Engineer: The target is a YdhG-like domain-containing protein from Alphaproteobacteria.

Target sequence: MTDPLADPPFIDPQVARRFAEFPVELRAGLLELRAMIFAVAARLPEIGRIEETLKWGQPAYLTPETKAGSTLRLGMPKTGGFAIYAHCQSRIIPTFRDRFPQDFTYEGNRAVLFEPGAALPEDKLSFLIAHALRYHLRQSRAS

Starting minibinder: QNSANYTDEDLDELFDLFEDSGLPVTLANFKAFLRERGAKMTDKQMERLFRRLLRRRRAMAARQ

Computed backbone of the complex, before any changes:
Amino acid sequence: MTDPLADPPFIDPQVARRFAEFPVELRAGLLELRAMIFAVAARLPEIGRIEETLKWGQPAYLTPETKAGSTLRLGMPKTGGFAIYAHCQSRIIPTFRDRFPQDFTYEGNRAVLFEPGAALPEDKLSFLIAHALRYHLRQSRAS
Amino acid sequence: QNSANYTDEDLDELFDLFEDSGLPVTLANFKAFLRERGAKMTDKQMERLFRRLLRRRRAMAARQ
């Protein structure tokens, strides 16, 4: 069985270095969230290429060709553990919380929080990730 | 680093990161936060960015 945390390899050495700098207890979970972002992106050809970079030292995931997505970020909240962040003025976190109000811990309208070693249910988290990566594609629902 | 081109989303993201640092919201702490992250901005540029962030947050609160 191949290590799923190797998927995909890092292209930007500064991002690779940032992941290596996370505490070891958090790194596996953050790498797993990273893999989910890329796996969801691979199933969404309409968003084009996903770009992994650092914004103010934090891993960030963008759709520069299509501008289809709202930026997702990965990091460590001050309260401990690790998190996936979405734009606080978007509907991304509120919509996900309305669907899964008791499955996850939330911080405001900006983050889903995880304890070190937490199980990361890919089926549920893929809804969050897909919503973020396609966020601007569905702005013209009135048509 | 030209801060004049930051979008409102960029400002919201930056402020969220600064709040997550756990430091009191002051200019001095904000400048330290940026320097720790490799910012090449002058003190005056950092001050202008901080004022833009506070103005953005005030405008969001005044929406009601």
């Amino acid at each position: 069985m191949t290590d799923p945390l190797a998927d995909p390899p890092f292209i930007d050495p500064q991002v690779a270095r940032r992941f290596a700098e996370f505490p070891v207890e958090l790194r596996a979970g953050l790498l797993e969230l990273r893999a989910m972002i890329f796996a969801v992106a691979a199933r969404l050809p309409e968003i084009g290429r996903i770009e992994e970079t650092l914004k103010w030292g934090q891993p960030a995931y963008l759709t520069p060709e299509t501008k289809a997505g709202s930026t997702l970020r990965l990091g460590m909240p001050k309260t401990g553990g690790f998190a996936i962040y979405a734009h606080c003025q978007s509907r991304i976190i509120p919509t996900f919380r309305d669907r899964f109000p008791q499955d996850f811990t939330y911080e405001g309208n900006r983050a889903v929080l995880f304890e070190p070693g937490a199980a990361l249910p890919e089926d549920k988290l893929s809804f969050l990730i897909a919503h973020a990566l396609r966020y601007h594609l569905r702005q013209s629902r009135a048509s | 680093q030209n801060s004049a081109n930051y979008t409102d989303e960029d400002l919201d993201e930056l402020f969220d990161l600064f709040e997550d640092s756990g430091l009191p919201v002051t200019l001095a702490n904000f400048k330290a936060f940026l320097r720790e992250r490799g910012a090449k901005m002058t003190d005056k540029q950092m001050e202008r960015l901080f004022r833009r962030l506070l103005r953005r947050r005030r405008a969001m609160a005044a929406r009601q």

Analyst: Every structure and outcome here comes from computational prediction, not from measurement.

Engineer: The first mutant makes Glu9Thr and Met60Tyr in the binder. Glu9, on helix 1, hydrogen-bonds to target Ser70 and rests against His87, while Met60, on helix 3, touches target Gln89. What happens?

Analyst: The modelled interface deteriorates sharply, so the starting sequence remains the working design. No reliable pose emerges, and the two mutations cannot be judged separately.

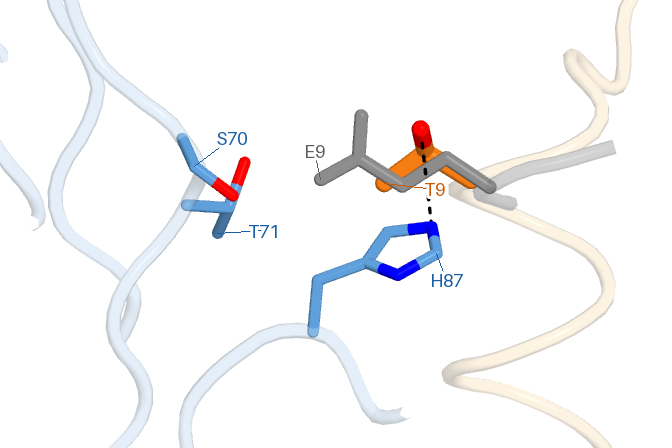
Glu9Thr beside target Ser70, Thr71 and His87, with the old side chain gray, the new one orange and target residues blue. Dashes in these pictures mark polar contacts in a single prediction; the description keeps to bonds found in a majority of the models.

Engineer: What about Glu9His alone, at that same contact?

Analyst: Again the modelled interface deteriorates badly, and the binder's placement is uncertain. Histidine can hydrogen-bond, but its ring probably cannot put an acceptor where glutamate's flexible chain does.

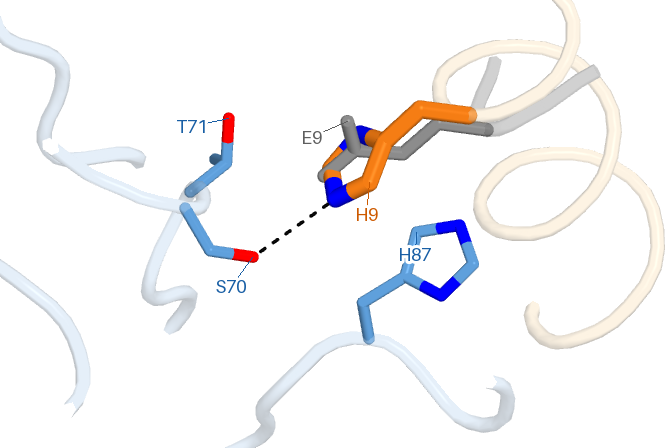
Glu9His with target Ser70, Thr71 and His87.

Engineer: Next are Asp16Tyr and Asn29Gly. Asp16, on helix 1, touches target Cys88 and forms a salt bridge with Arg110. Asn29, on helix 2, has no lasting target contact.

Analyst: The modelled interface holds level, and neither mutation is kept. The pose shifts, with Tyr16 lying against target Arg110 and hydrogen-bonding to Glu107. These contacts may make up for the lost salt bridge.

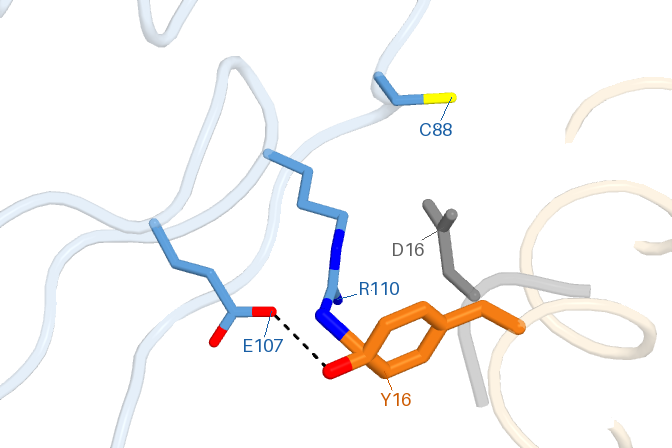
Asp16Tyr among target Cys88, Glu107 and Arg110.

Engineer: Suppose Glu9Tyr, facing target Ser70 and His87, comes with Gly22Asp, where a loop glycine just grazes target Lys78?

Analyst: That brings a large deterioration in the modelled interface, with no dependable pose. Tyrosine may be too bulky for the site, though losing glycine could also strain the loop.

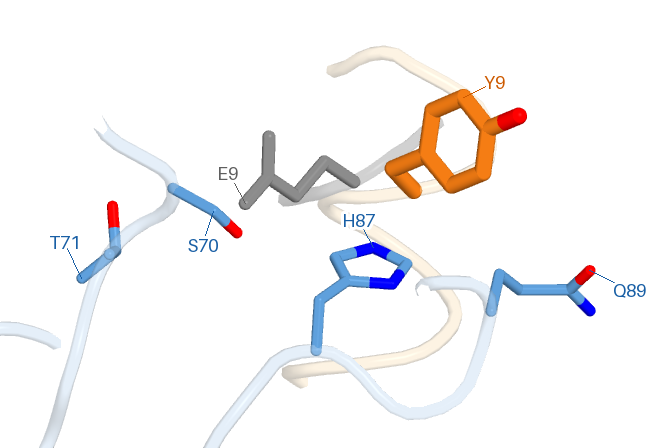
Glu9Tyr near target Ser70, Thr71, His87 and Gln89.

Engineer: And Glu9Thr with Ala39Gly? Ala39 sits in a loop and only brushes target Trp56.

Analyst: The modelled interface deteriorates steeply, leaving the contacts unresolved. Both mutants containing Thr9 fare poorly, suggesting that threonine is too short to replace glutamate, although neither isolates it.

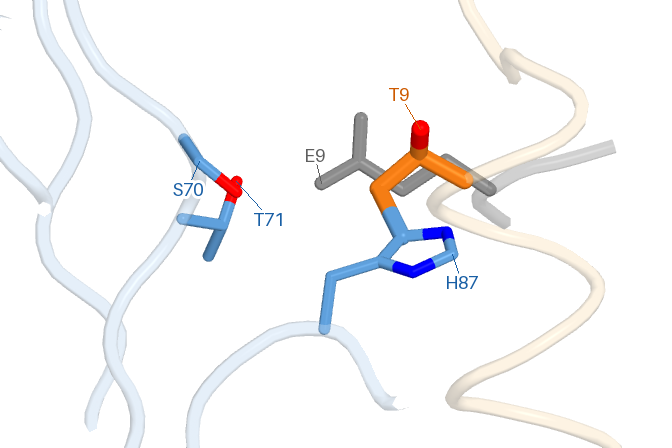
Glu9Thr facing target Ser70, Thr71 and His87.

Engineer: Binder Asp20, on helix 1, hydrogen-bonds to target Tyr85 but lies near the like charge of target Glu107. How does Asp20Tyr do?

Analyst: The modelled interface deteriorates, and no pose is trustworthy. Any relief of charge repulsion seems outweighed by losing the carboxylate or having to fit a large ring.

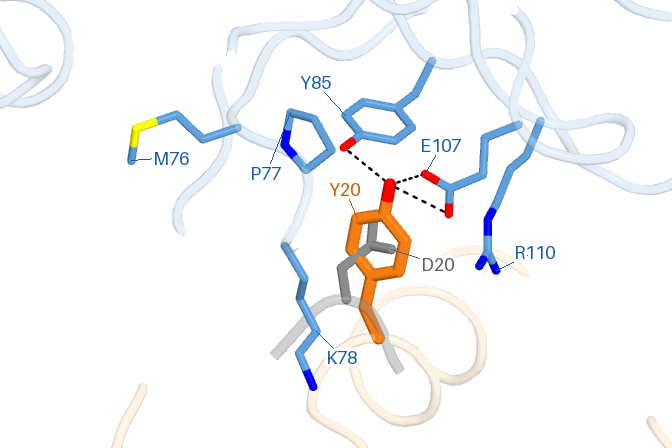
Asp20Tyr with target Lys78, Tyr85, Glu107 and Arg110.

Engineer: Now Leu14Met, Leu17Ser and Met60Thr together. The helix 1 leucines touch target Trp56 and Gln58 respectively, and Met60 meets target Gln89.

Analyst: There is little change in the modelled interface, so the working design stands. Met14 still lies against target Trp56. Ser17 touches both Trp56 and Gln58 and hydrogen-bonds to the tryptophan's backbone, while Thr60 hardly reaches Gln89. The new bond may offset some lost nonpolar surface.

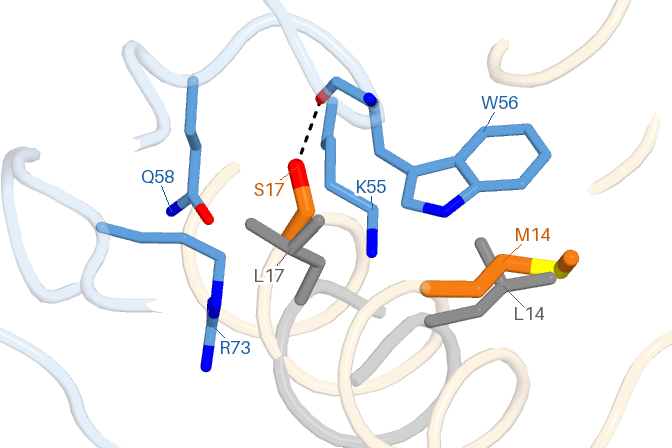
Leu17Ser and Leu14Met near target Lys55, Trp56, Gln58 and Arg73.

Engineer: Binder Arg37, on helix 2, also leans on target Trp56. What does Arg37Thr do?

Analyst: It leaves the modelled interface about as it was and is not adopted. Thr37 keeps the tryptophan contact, while some helix 1 contacts rearrange. The position apparently needs neither arginine's length nor its charge.

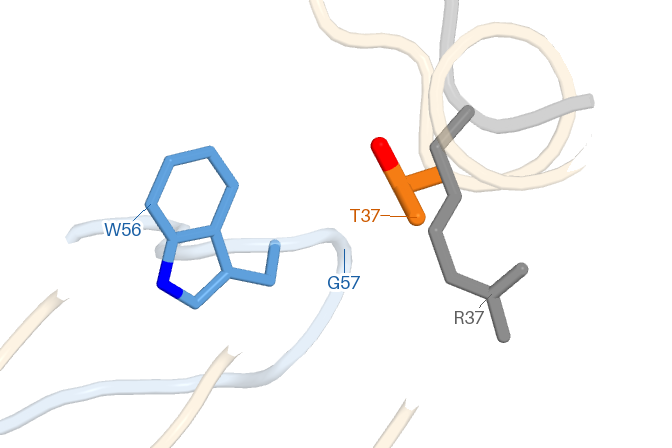
Arg37Thr beside target Trp56 and Gly57.

Engineer: What if Asp20Tyr, at the hydrogen bond to target Tyr85, is paired with Arg63His? Arg63, in the binder's tail, skims target Gln89.

Analyst: The modelled interface deteriorates, with no clear placement of the binder. This matches Asp20Tyr alone, so that mutation is the likely cause.

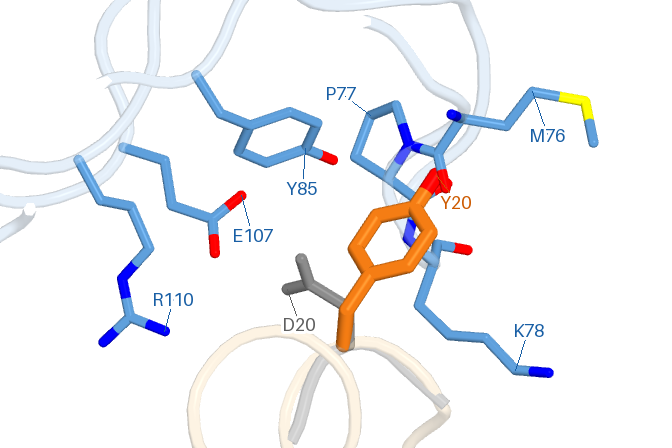
Asp20Tyr laid onto the earlier design's pose, near target Lys78, Tyr85, Glu107 and Arg110.

Engineer: Glu9Lys reverses the charge next to target Ser70 and His87. What follows?

Analyst: The modelled interface deteriorates here too, and the new contacts cannot be read. Lysine is long and flexible, but its charged tip cannot accept a hydrogen bond, so reach alone seems insufficient.

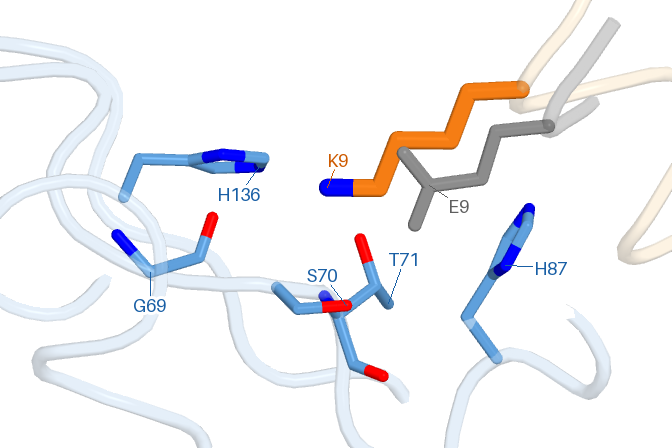
Glu9Lys among target Gly69, Ser70, Thr71, His87 and His136.

Engineer: Binder Glu19, on helix 1, forms a salt bridge with target Arg110. How about Glu19Leu?

Analyst: The modelled interface is essentially unchanged, and Glu19 stays. Leu19 finds no steady partner, and the salt bridges from binder Glu13 and Asp16 also disappear. New contacts from binder Glu9 to target Thr71 may compensate, or those bridges may contribute little.

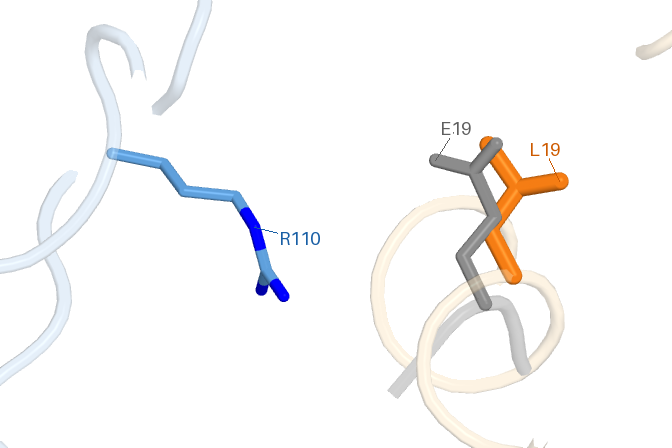
Glu19Leu with target Arg110.

Engineer: Take Glu9Gln with Leu17Phe, changing the residues that meet target Ser70 and His87 at one site and Gln58 at the other.

Analyst: With this pair the modelled interface deteriorates, and the pose is unsettled. Glutamine preserves glutamate's shape, whereas phenylalanine adds a rigid ring. Crowding at binder position 17 is plausible, but this mutant cannot separate it from the loss of charge.

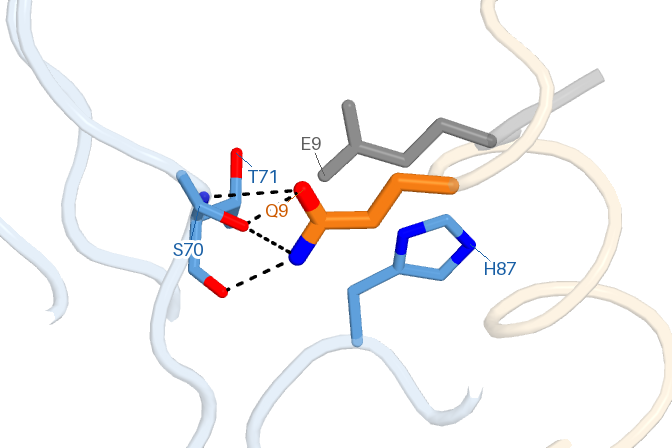
Glu9Gln beside target Ser70, Thr71 and His87.

Engineer: Binder Leu34, on helix 2, sits against target Trp56. What comes of Leu34Lys?

Analyst: The modelled interface deteriorates, without a convincing pose. Leucine probably supplies a nonpolar surface for the tryptophan ring, in a place where burying a charge is costly.

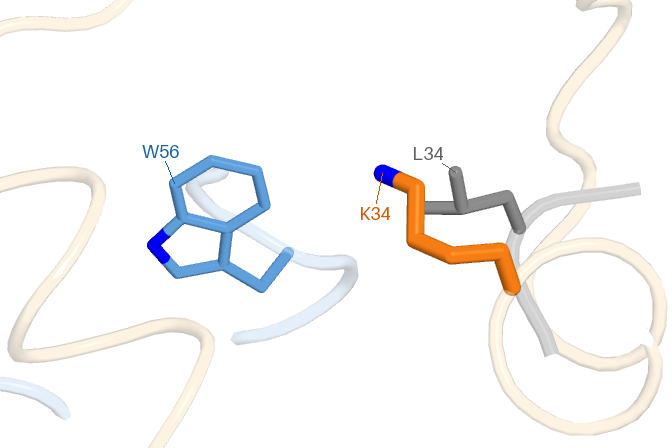
Leu34Lys next to target Trp56.

Engineer: Next, Asp10Thr and Glu13Asp on helix 1. Both original acids form salt bridges with target Lys55, and Glu13 also touches target Thr71 and Arg73.

Analyst: The modelled interface deteriorates severely, and the binder cannot be placed with confidence. Removing one acid and shortening the other may leave target Lys55 without a good partner.

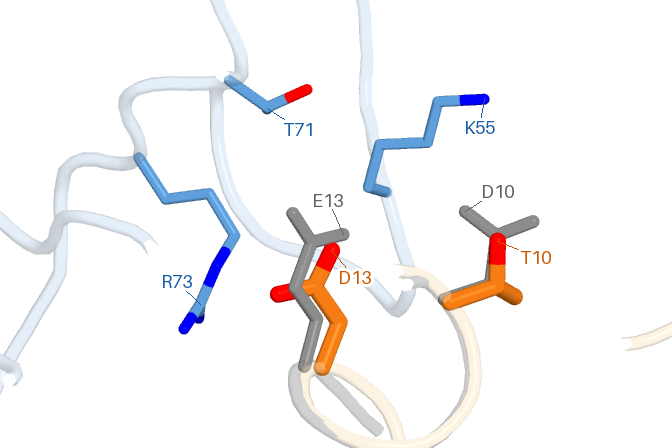
Glu13Asp and Asp10Thr with target Lys55, Thr71 and Arg73.

Engineer: And Leu14Pro with Arg57Glu? Leu14 contacts target Trp56, while Arg57, on helix 3, scarcely meets target Cys88.

Analyst: A large deterioration of the modelled interface follows, with no credible pose, so the working design is still the starting one. Proline lacks the backbone hydrogen a helix relies on and probably distorts helix 1, though the charge reversal may contribute.

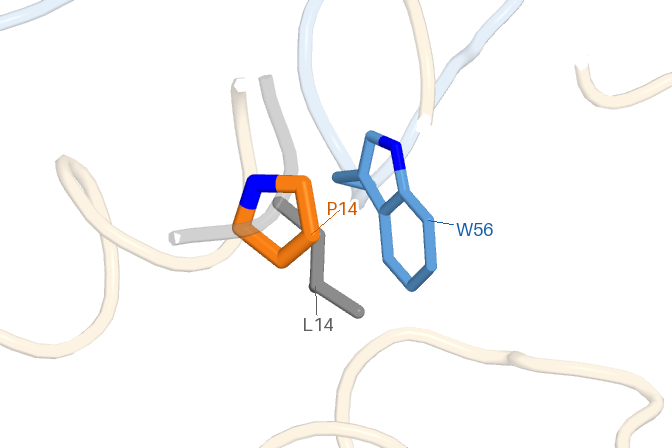
Leu14Pro beside target Trp56.

Engineer: How about Tyr6Val with Glu13Asp? Tyr6, in the opening loop, rests on target Trp56, and Glu13 meets target Lys55, Thr71 and Arg73.

Analyst: The modelled interface improves, and both mutations enter the working design. Val6 still touches Trp56, while Asp13 forms a salt bridge with Arg73. Binder Glu9 gains a hydrogen bond to target Thr71, and the backbone of binder Asp10 gains one to Trp56, though binder Asp20 loses its bond to target Tyr85.

The smaller side chains may let helix 1 settle better, but neither earns the credit alone. Since Glu13Asp is acceptable here, its earlier setback points toward Asp10Thr or that particular combination.

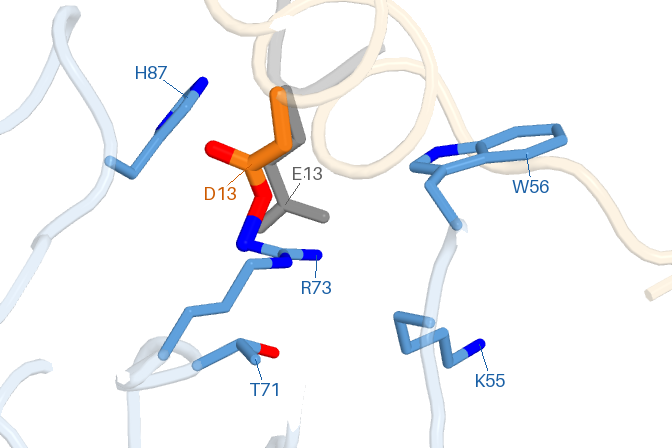
Glu13Asp among target Lys55, Trp56, Thr71, Arg73 and His87.

Engineer: In this working design, Asp16 lies against target Arg110 and pairs with its charge. What does Asp16His do?

Analyst: It improves the modelled interface and is carried forward. His16 touches both Cys88 and Arg110 on the target. The aspartate's salt bridge goes, as do binder Glu19's bridge to Arg110 and binder Arg63's hydrogen bond to target Gln89. A compact ring may fit here well enough to outweigh those losses. The larger tyrosine only breaks even, though in a different sequence background.

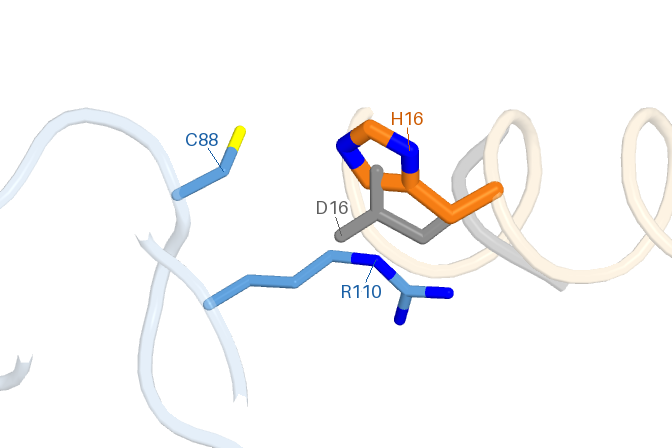
Asp16His with target Cys88 and Arg110.

Engineer: Now Glu9Gln, Phe15Val and Glu36Gly. Glu9 currently hydrogen-bonds to target Ser70 and Thr71 and touches His87. Binder Phe15, on helix 1, and Glu36, on helix 2, make no persistent target contact.

Analyst: The modelled interface improves, and the working design takes all three. Gln9 keeps the hydrogen bonds to Ser70 and the Thr71 backbone, still resting against Thr71 and His87. Val15 and Gly36 remain without steady partners, while binder Asp20 gains a salt bridge to target Lys78.

Position 9 therefore seems to need glutamate's shape and hydrogen bonding more than its charge. That casts suspicion on Leu17Phe in the earlier pairing, although the background differs. The contacts do not reveal which mutation brings the gain.

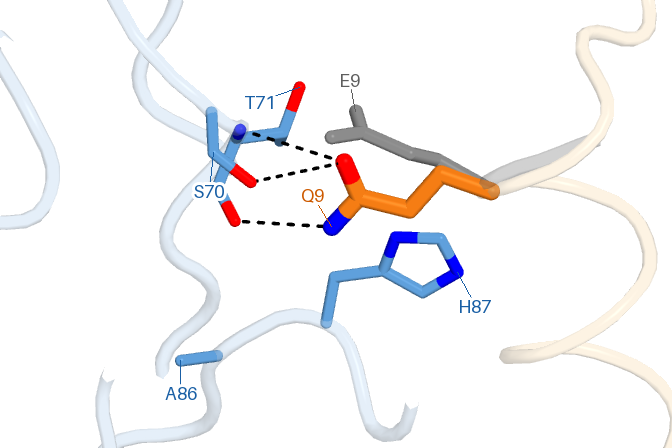
Glu9Gln near target Ser70, Thr71, Ala86 and His87.

Engineer: Which design is best overall?

Analyst: The one carrying Tyr6Val, Glu9Gln, Glu13Asp, Phe15Val, Asp16His and Glu36Gly. Its modelled interface improves greatly on the start, and its pose is predicted with confidence.

Final sequence: QNSANVTDQDLDDLVHLFEDSGLPVTLANFKAFLRGRGAKMTDKQMERLFRRLLRRRRAMAARQ

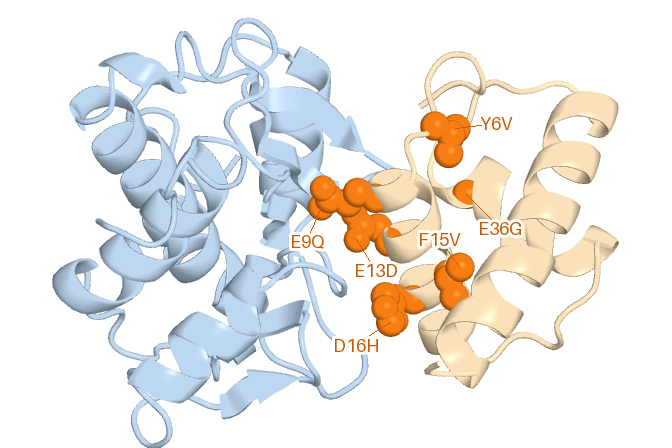
The whole final complex, with the target pale blue, the binder pale orange and side chains that differ from the start as orange spheres.

Engineer: What does this target want from a binder?

Analyst: The predictions favor an intact helix 1 carrying most of the polar contacts. Binder position 9 suits glutamate or, in the final background, glutamine, reaching target Ser70, Thr71 and His87. Binder Asp10 and Asp13 pair with target Lys55 and Arg73, respectively. Histidine is favored over aspartate at binder position 16, against target Cys88 and Arg110, and binder Asp20 pairs with target Lys78 and Arg110. Binder Asp12 hydrogen-bonds to target His87, though no mutant tests it.

They also favor a largely nonpolar cradle for target Trp56, including binder Val6, Leu14, Leu17, Leu34, Met41 and Leu49. Binder positions 19 and 37 appear more forgiving.

The predictions argue against histidine or lysine at binder position 9, tyrosine at 20 and lysine at 34. With less certainty, because these come paired with other mutations, they also discourage threonine or tyrosine at 9, losing the acid at 10, proline at 14 and phenylalanine at 17.